Mutating a minibinder against a DUF427 domain-containing protein

The target is a DUF427 domain-containing protein from Pseudomonadota, or possibly one domain of it: MAGAVARPTLPGMNDLPEENVHDYPRPPALEPVPQRLLVRLGGEVAAETTRGFRVLETHHAPTYYIPRADVRAELRPARGRSLCEWKGQARYFDVICGGVTAPRAAWSYEAPTPAFGAIAGHVAVYAGLMEACFVGDARVLPQPGDFYGGWVTPNLEGTPKGAPGTRHW

The starting binder has 86 residues: MDEELLLAKLVPFFVEVKEQDIDRSIEMLYFDFEPGGPLILTVYINQEGESLPAERELELDESMSVDDLVEFVIDATREFRRELFG

Predicted starting complex, target first:
Amino acid sequence: MAGAVARPTLPGMNDLPEENVHDYPRPPALEPVPQRLLVRLGGEVAAETTRGFRVLETHHAPTYYIPRADVRAELRPARGRSLCEWKGQARYFDVICGGVTAPRAAWSYEAPTPAFGAIAGHVAVYAGLMEACFVGDARVLPQPGDFYGGWVTPNLEGTPKGAPGTRHW
Amino acid sequence: MDEELLLAKLVPFFVEVKEQDIDRSIEMLYFDFEPGGPLILTVYINQEGESLPAERELELDESMSVDDLVEFVIDATREFRRELFG
Repeated sequence: MAGAVARPTLPGMNDLPEENVHDYPRPPALEPVPQRLLVRLGGEVAAETTRGFRVLETHHAPTYYIPRADVRAELRPARGRSLCEWKGQARYFDVICGGVTAPRAAWSYEAPTPAFGAIAGHVAVYAGLMEACFVGDARVLPQPGDFYGGWVTPNLEGTPKGAPGTRHW
Repeated sequence: MDEELLLAKLVPFFVEVKEQDIDRSIEMLYFDFEPGGPLILTVYINQEGESLPAERELELDESMSVDDLVEFVIDATREFRRELFG
């Protein structure tokens, strides 16, 4: 029998390949996303790109990173700075678009570690603080809980951290 | 106080803790502050069997040197881990 061919994320199509969050690597991996990423806030497009990246980490929904040049919303520096051992130091921003302010809704690694150099200055958002986020034509749900910023799309299997019932795993 | 430098000097400690036990490692350090208010660093620790990390707020004394603050954070984080895991 011919085996199933492992596929990268398909560019520009609504037919996202099936993935299981429990199979993602640890340490985290970085990969380009050829699908269109779209973020809406305040009835307007906050960001739109076909040159995004995502980070994959075991038990997490992927986090998506958008080139700063493709962010249309105003990003106002917000309080806070964090350290992630894998990616480095992040800064936080309010996202202002269409007359709506989403406080501390975005983050960026301005000088990430070498393994994550491709996302230097890219912007990630908490989907739960946006009006809507899309990967291709797939509508995003936020990763459960208030802490993690992953984007859950319908092609993902497994239970991302933050969901009810993961406390016992 | 130079938050960026403090976090940079804590990286070796992050690595040390992760190498000992990735499932009980430091998930994140986070600074939050108000102008004129206390400088707060929050330590987030991964917990086996929990959906969210445990957290502990540390109030930093801005009069201390960066090196003394590093030592303070390390000591407090080790105490926090002992409380969580024994």

The site centres on a target strand running from R81 to C84, flanked by R79 on one side and E85 and W86 on the other. The binder pairs its first strand with this one through backbone hydrogen bonds and lays its first helix over target L83, while its loops reach target R26 and F147. All structures and binding outcomes here are computed predictions, and none comes from an assay. Each step mutates the working design, meaning the best variant so far.

Step 1 makes E34K, reversing the charge of a binder loop residue that only grazes target R79. The modelled interaction gets much stronger, and this becomes the working design. The lysine has no lasting partner. Elsewhere, binder S25 gains a hydrogen bond to target R26 as binder D23 loses its salt bridge there, and binder M28 meets target C84. These small shifts do not explain so large a gain.

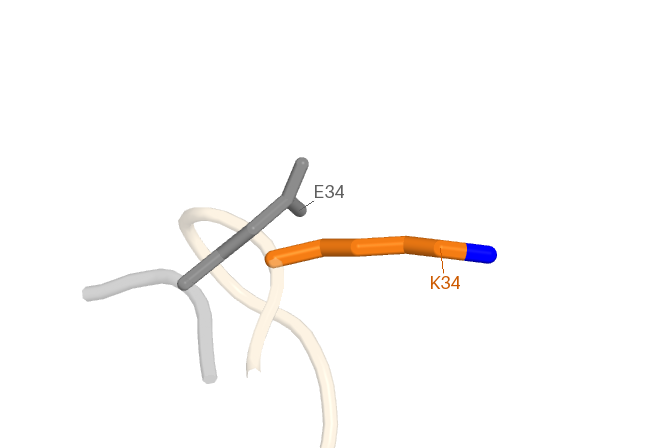
E34K, with the old binder overlaid on the new pose, the old side chain gray and the new one orange; target residues, blue in close-ups, are too distant to appear. These views use one predicted model apiece and draw its polar contacts as dashes; some don't hold up in repeat predictions, and the text doesn't count them.

Step 2 combines A8S and M28V. Binder A8, in the helix, brushes target Q89, while M28, in the first strand, rests against target S82, C84 and F147. The result is a much weaker modelled interaction, and both are dropped. The serine hydrogen-bonds to target Q89, but the valine only skims target S82 and L83. Losing methionine's long, flexible reach is a likely cause, though the mutations are not separated.

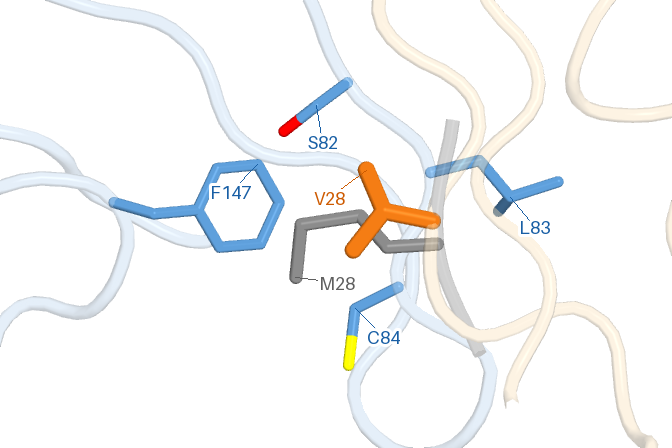
M28V beside target S82, L83, C84 and F147.

Step 3 brings K18R, I26V and Y30H. Binder K18 lies against target W86 and hydrogen-bonds to the E85 backbone, binder I26 hardly reaches target E85, and binder Y30 sits on target S82 and Y92. The modelled interaction weakens, so the working design stands. Arginine and valine reproduce the old contacts, and histidine keeps its packing and hydrogen-bonds to target R104, while binder M28 leaves target C84. The smaller, more polar ring may fill its place less well, but the contacts show no clear cause.

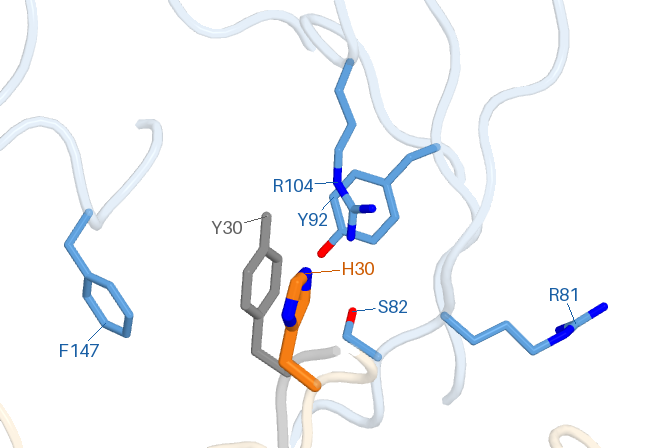
Y30H among target R81, S82, Y92, R104 and F147.

In step 4, V11Q and F33Q replace two hydrophobic residues with glutamine. Binder V11 touches target L83 from the helix, and F33 covers target R79, G80 and R104 from a loop. The pair strengthens the modelled interaction and is carried forward. Binder Q11 still meets target L83, whereas Q33 only brushes target R79. Binder Y30 gains packing against target G80 and R81, and D23 regains its salt bridge, although binder E4 loses one to target R81. Removing the bulky phenylalanine may let the strand settle differently, but neither mutation can be credited alone.

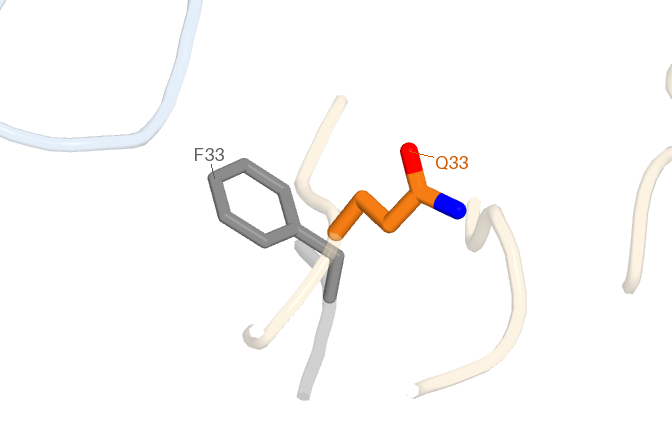
F33Q, with the old binder overlaid on the new pose and no target residue near enough to draw.

Step 5, L29A, trims a binder strand residue that both packs against target L83 and pairs with its backbone. The modelled interaction hardly changes, and leucine stays. Alanine gives up the packing but preserves the backbone hydrogen bond, suggesting that strand pairing matters more here than the side chain.

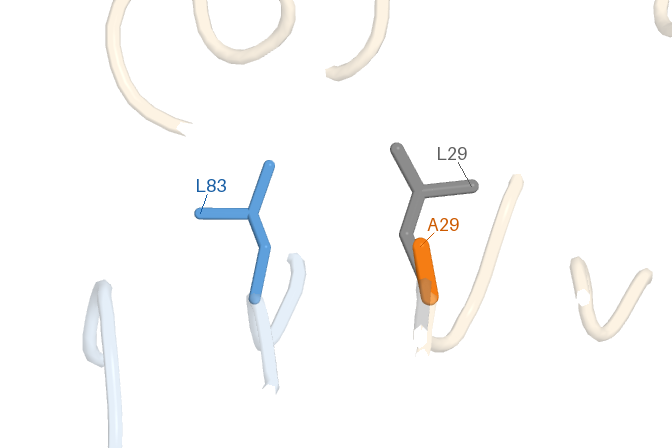
L29A next to target L83.

Step 6 tests K18R alone, where the helix lysine contacts target W86 and the E85 backbone. The modelled interaction holds level, and the mutation is not kept. Arginine makes the same contacts, probably because both residues offer a long chain to lay against tryptophan and a hydrogen-bond donor at the tip.

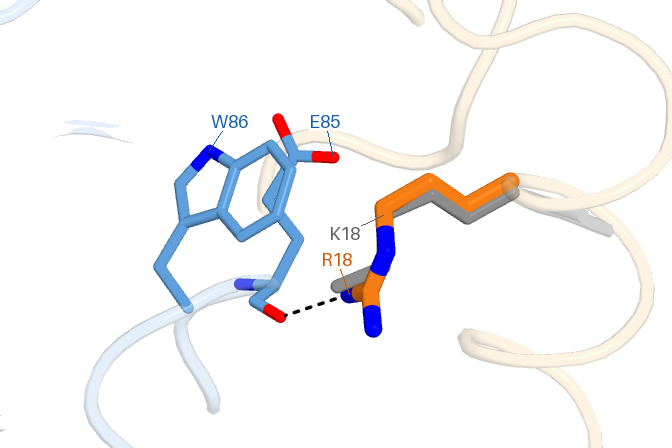
K18R with target E85 and W86.

Step 7 joins K18R and I26V with K34E. Binder K18 contacts target E85 and W86 as before, while I26 and K34 lie at the fringes of target E85 and R79, respectively. There is no appreciable change in the modelled interaction, and the working design stays. Each new residue behaves like its predecessor, though binder N46 loses a hydrogen bond to target E85. Notice that restoring glutamate does not undo the gain of step 1, so the effect of charge at position 34 seems to depend on the rest of the binder.

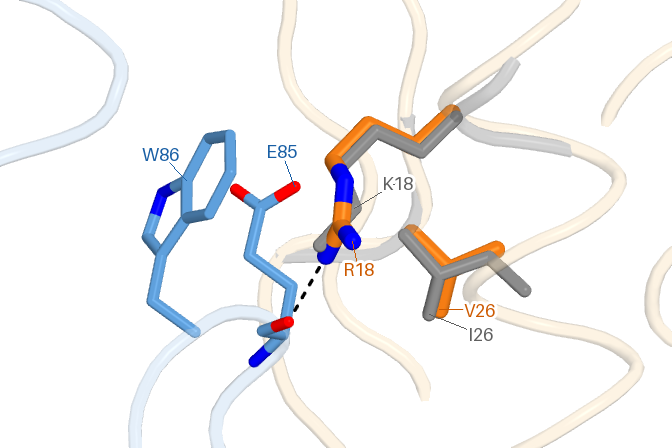
K18R and I26V near target E85 and W86.

Step 8 pairs Q11F with S25E. Binder Q11 leans on target L83, and the loop residue S25 hydrogen-bonds to both target R26 and E85. The modelled interaction comes out weaker, and neither is retained. Phenylalanine keeps the L83 contact and reaches target T113. Glutamate forms a salt bridge with target R26 but brings its negative charge close to target E85, which loses its hydrogen bonds to binder N46 and the binder E27 backbone. A neutral hydroxyl plausibly suits this spot between opposite charges better, though Q11F may share the blame.

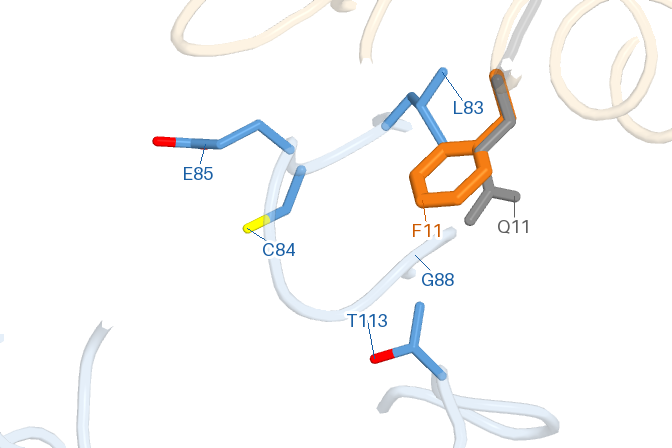
Q11F with target L83, C84, E85, G88 and T113.

Step 9, D23E, lengthens the binder loop residue that forms a salt bridge with target R26. The modelled interaction is about as strong as before, and aspartate remains. Glutamate makes only glancing contact with the arginine, which suggests that this salt bridge contributes little.

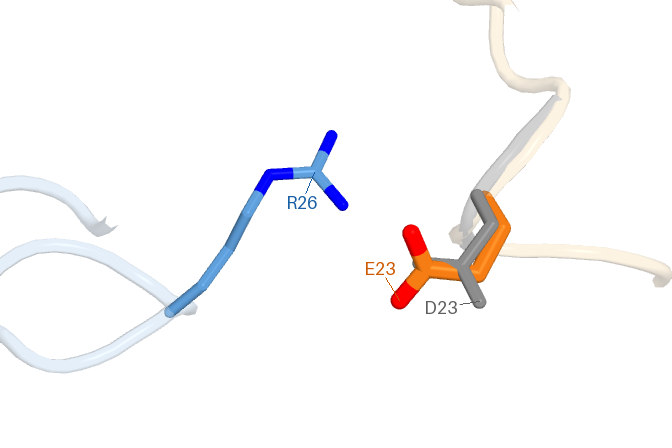
D23E beside target R26.

Step 10 puts leucine at two loop positions through N46L and P53L. Binder N46 hydrogen-bonds to target E85, and P53 rests on target F147. The modelled interaction weakens sharply, and the pair is discarded. Neither leucine finds a stable contact, and the backbone of target E85 loses its hydrogen bonds to binder K18 and E27. Leucine offers neither asparagine's polar group nor proline's backbone restraint, so either loss could be responsible.

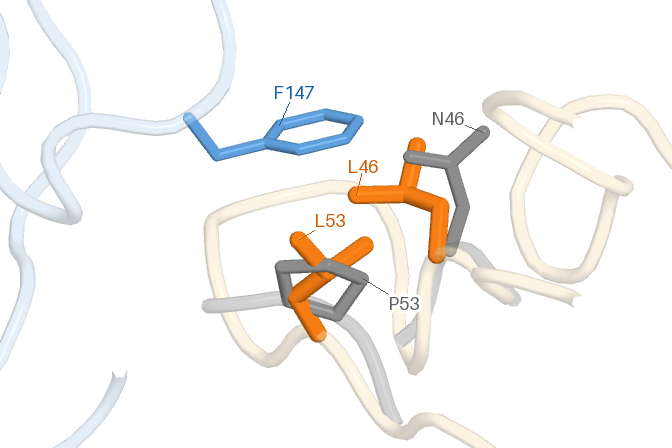
P53L and N46L with target F147, the old binder overlaid on the new pose.

Step 11 alters the helix with E4R, L7I and K18L. Binder E4 lies against target R81 and makes a backbone hydrogen bond with Q89, binder L7 nestles among target R81, S82, L83 and Q89, and binder K18 holds target E85 and W86. A far weaker modelled interaction follows, and none is adopted. The new arginine puts positive charge beside target R81, isoleucine retains only target L83 and Q89, and leucine touches target W86 without the hydrogen bond to E85. Repulsion, poorer packing and the missing donor could all contribute.

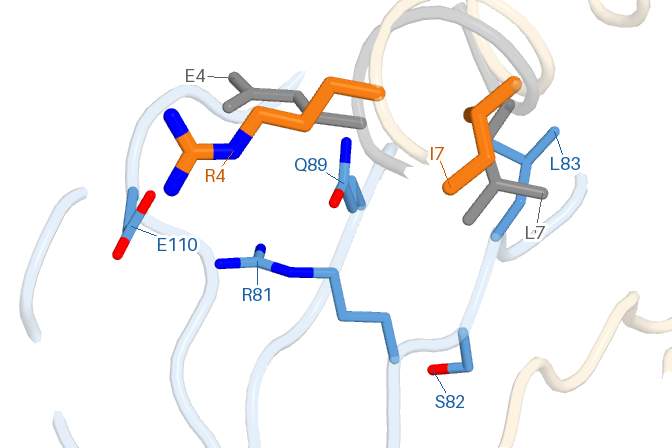
L7I and E4R with target R81, S82, L83, Q89 and E110.

Step 12 makes Y30F and P53K. Binder Y30 now packs against target G80, R81, S82, Y92, R104 and W169 and hydrogen-bonds to R104, while binder P53 sits on target F147. The modelled interaction loses strength, leaving the working design unchanged. Phenylalanine keeps most of the packing, trading target W169 for F147, but lacks the hydrogen bond. Lysine leaves F147 for target P164, T166 and the R167 backbone. The cost could lie in the missing hydroxyl or the rearranged loop, and this step cannot distinguish them.

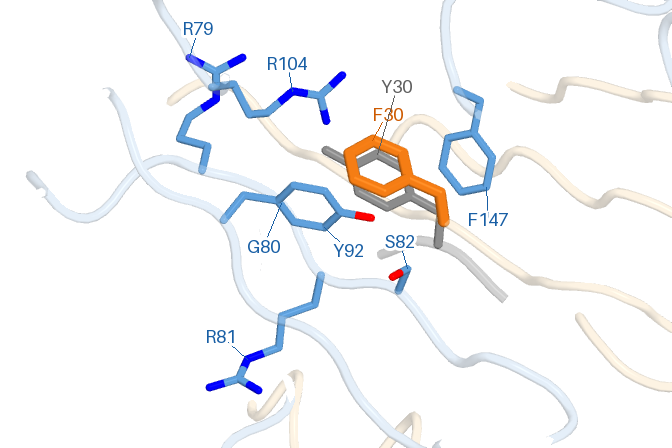
Y30F among target R79, G80, R81, S82, Y92, R104 and F147.

Step 13 is E4W, at the helix position that contacts target R81 and Q89. It leaves the modelled interaction essentially unchanged and is not taken up. Tryptophan packs against both residues and keeps the backbone hydrogen bond with Q89. A negative charge is apparently dispensable here, perhaps because an aromatic ring is also a comfortable neighbour for arginine.

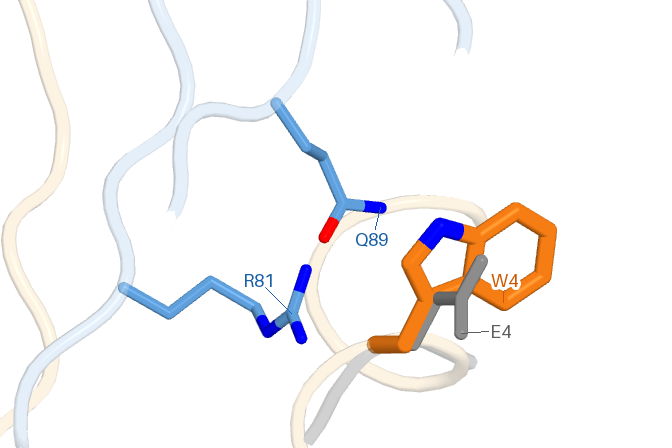
E4W against target R81 and Q89.

Step 14 combines F14V, K18R and F31I. In the binder helix, F14 covers target L83 and E85, and K18 meets target E85 and W86; in the strand, F31 pairs with the backbone of target R81. The modelled interaction grows stronger, and all three enter the working design. The new residues preserve those contacts, and binder D32 gains packing against target G80. Since K18R alone made no difference, the smaller side chains at 14 and 31 may help helix and strand settle, but neither is isolated and the contacts say little.

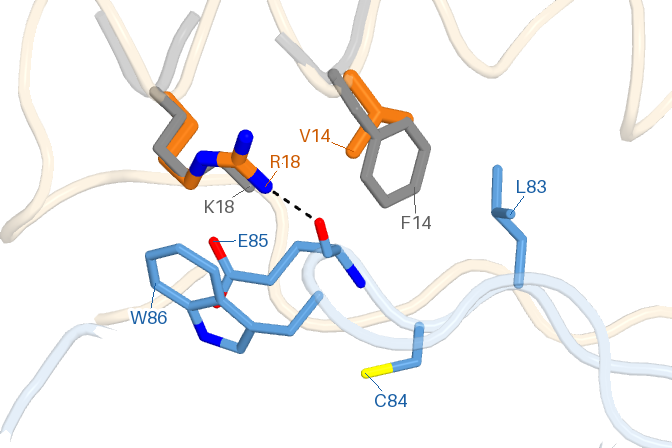
F14V and K18R along target L83, C84, E85 and W86.

Step 15 introduces S25K and P53F. Binder S25 links target R26 and E85 by hydrogen bonds, and P53 lies on target F147. This weakens the modelled interaction, so both are set aside. Lysine forms salt bridges with target E57 and E85 but gives up R26, as does the backbone of binder I22. Phenylalanine only skims target K161, G162, R167 and H168, and binder S51 loses its hydrogen bonds to target G162. The added charge pairs seem not to repay the disturbance to both loops.

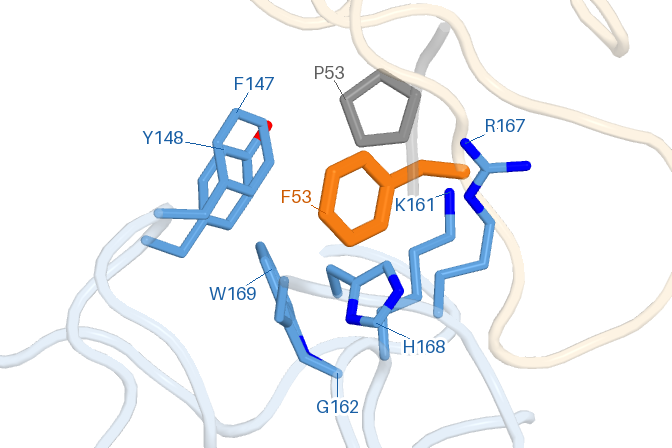
P53F near target F147, Y148, K161, G162, R167, H168 and W169.

Step 16 couples Y30F with I31L. Binder Y30 packs broadly around target S82 and Y92 and hydrogen-bonds to R104, while binder I31 pairs with the target R81 backbone. The modelled interaction stays about level, and the working design is retained. Phenylalanine loses the hydrogen bond and target W169 but keeps the other packing, and leucine maintains the strand pairing. The hydroxyl therefore looks dispensable, making P53K the likelier cause of the loss in step 12.

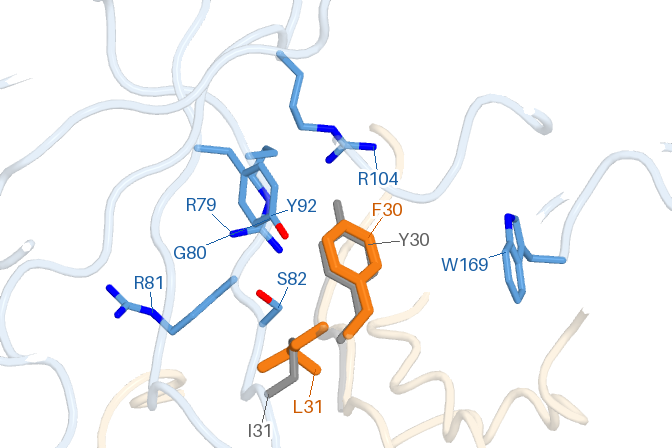
Y30F and I31L with target R79, G80, R81, S82, Y92, R104 and W169.

The best design overall comes from step 14 and carries V11Q, F14V, K18R, F31I, F33Q and E34K. Its modelled interaction is much stronger than that of the starting binder, and its interface is predicted with confidence.

Its sequence is: MDEELLLAKLQPFVVEVREQDIDRSIEMLYIDQKPGGPLILTVYINQEGESLPAERELELDESMSVDDLVEFVIDATREFRRELFG

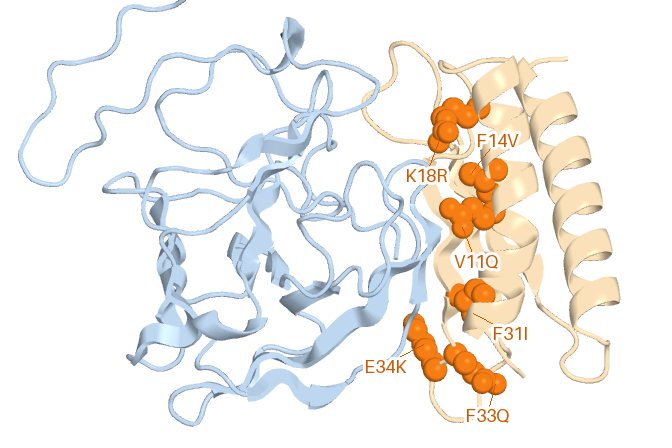
The final complex, with the target pale blue, the binder pale orange and side chains that differ from the start as orange spheres.

Against this target, the predictions favor a binder strand whose positions 27, 29 and 31 pair with the backbone of target E85, L83 and R81. The side chains at 29 and 31 have some latitude. Between the pairing residues, the predictions favor a long methionine at 28 and tyrosine or phenylalanine at 30; variants containing valine and histidine there, respectively, fare worse. On the binder helix, they favor leucine at 7, moderate bulk at 11 and 14 over target L83, and lysine or arginine at 18 to engage target E85 and W86.

In the binder loops, the favored residues are a small neutral hydrogen-bonder at 25, asparagine at 46 facing target E85, and proline at 53 against target F147. Glutamine at 33 and lysine at 34 accompany predicted gains, though their side chains have no clear partner. Most of these preferences are inferred from combined mutations. Within that limit, the predictions argue against positive charge beside target R81, a charged residue between target R26 and E85, leucine in place of the donors to target E85, and replacing binder P53, a change that always comes with a weaker modelled interaction in these steps.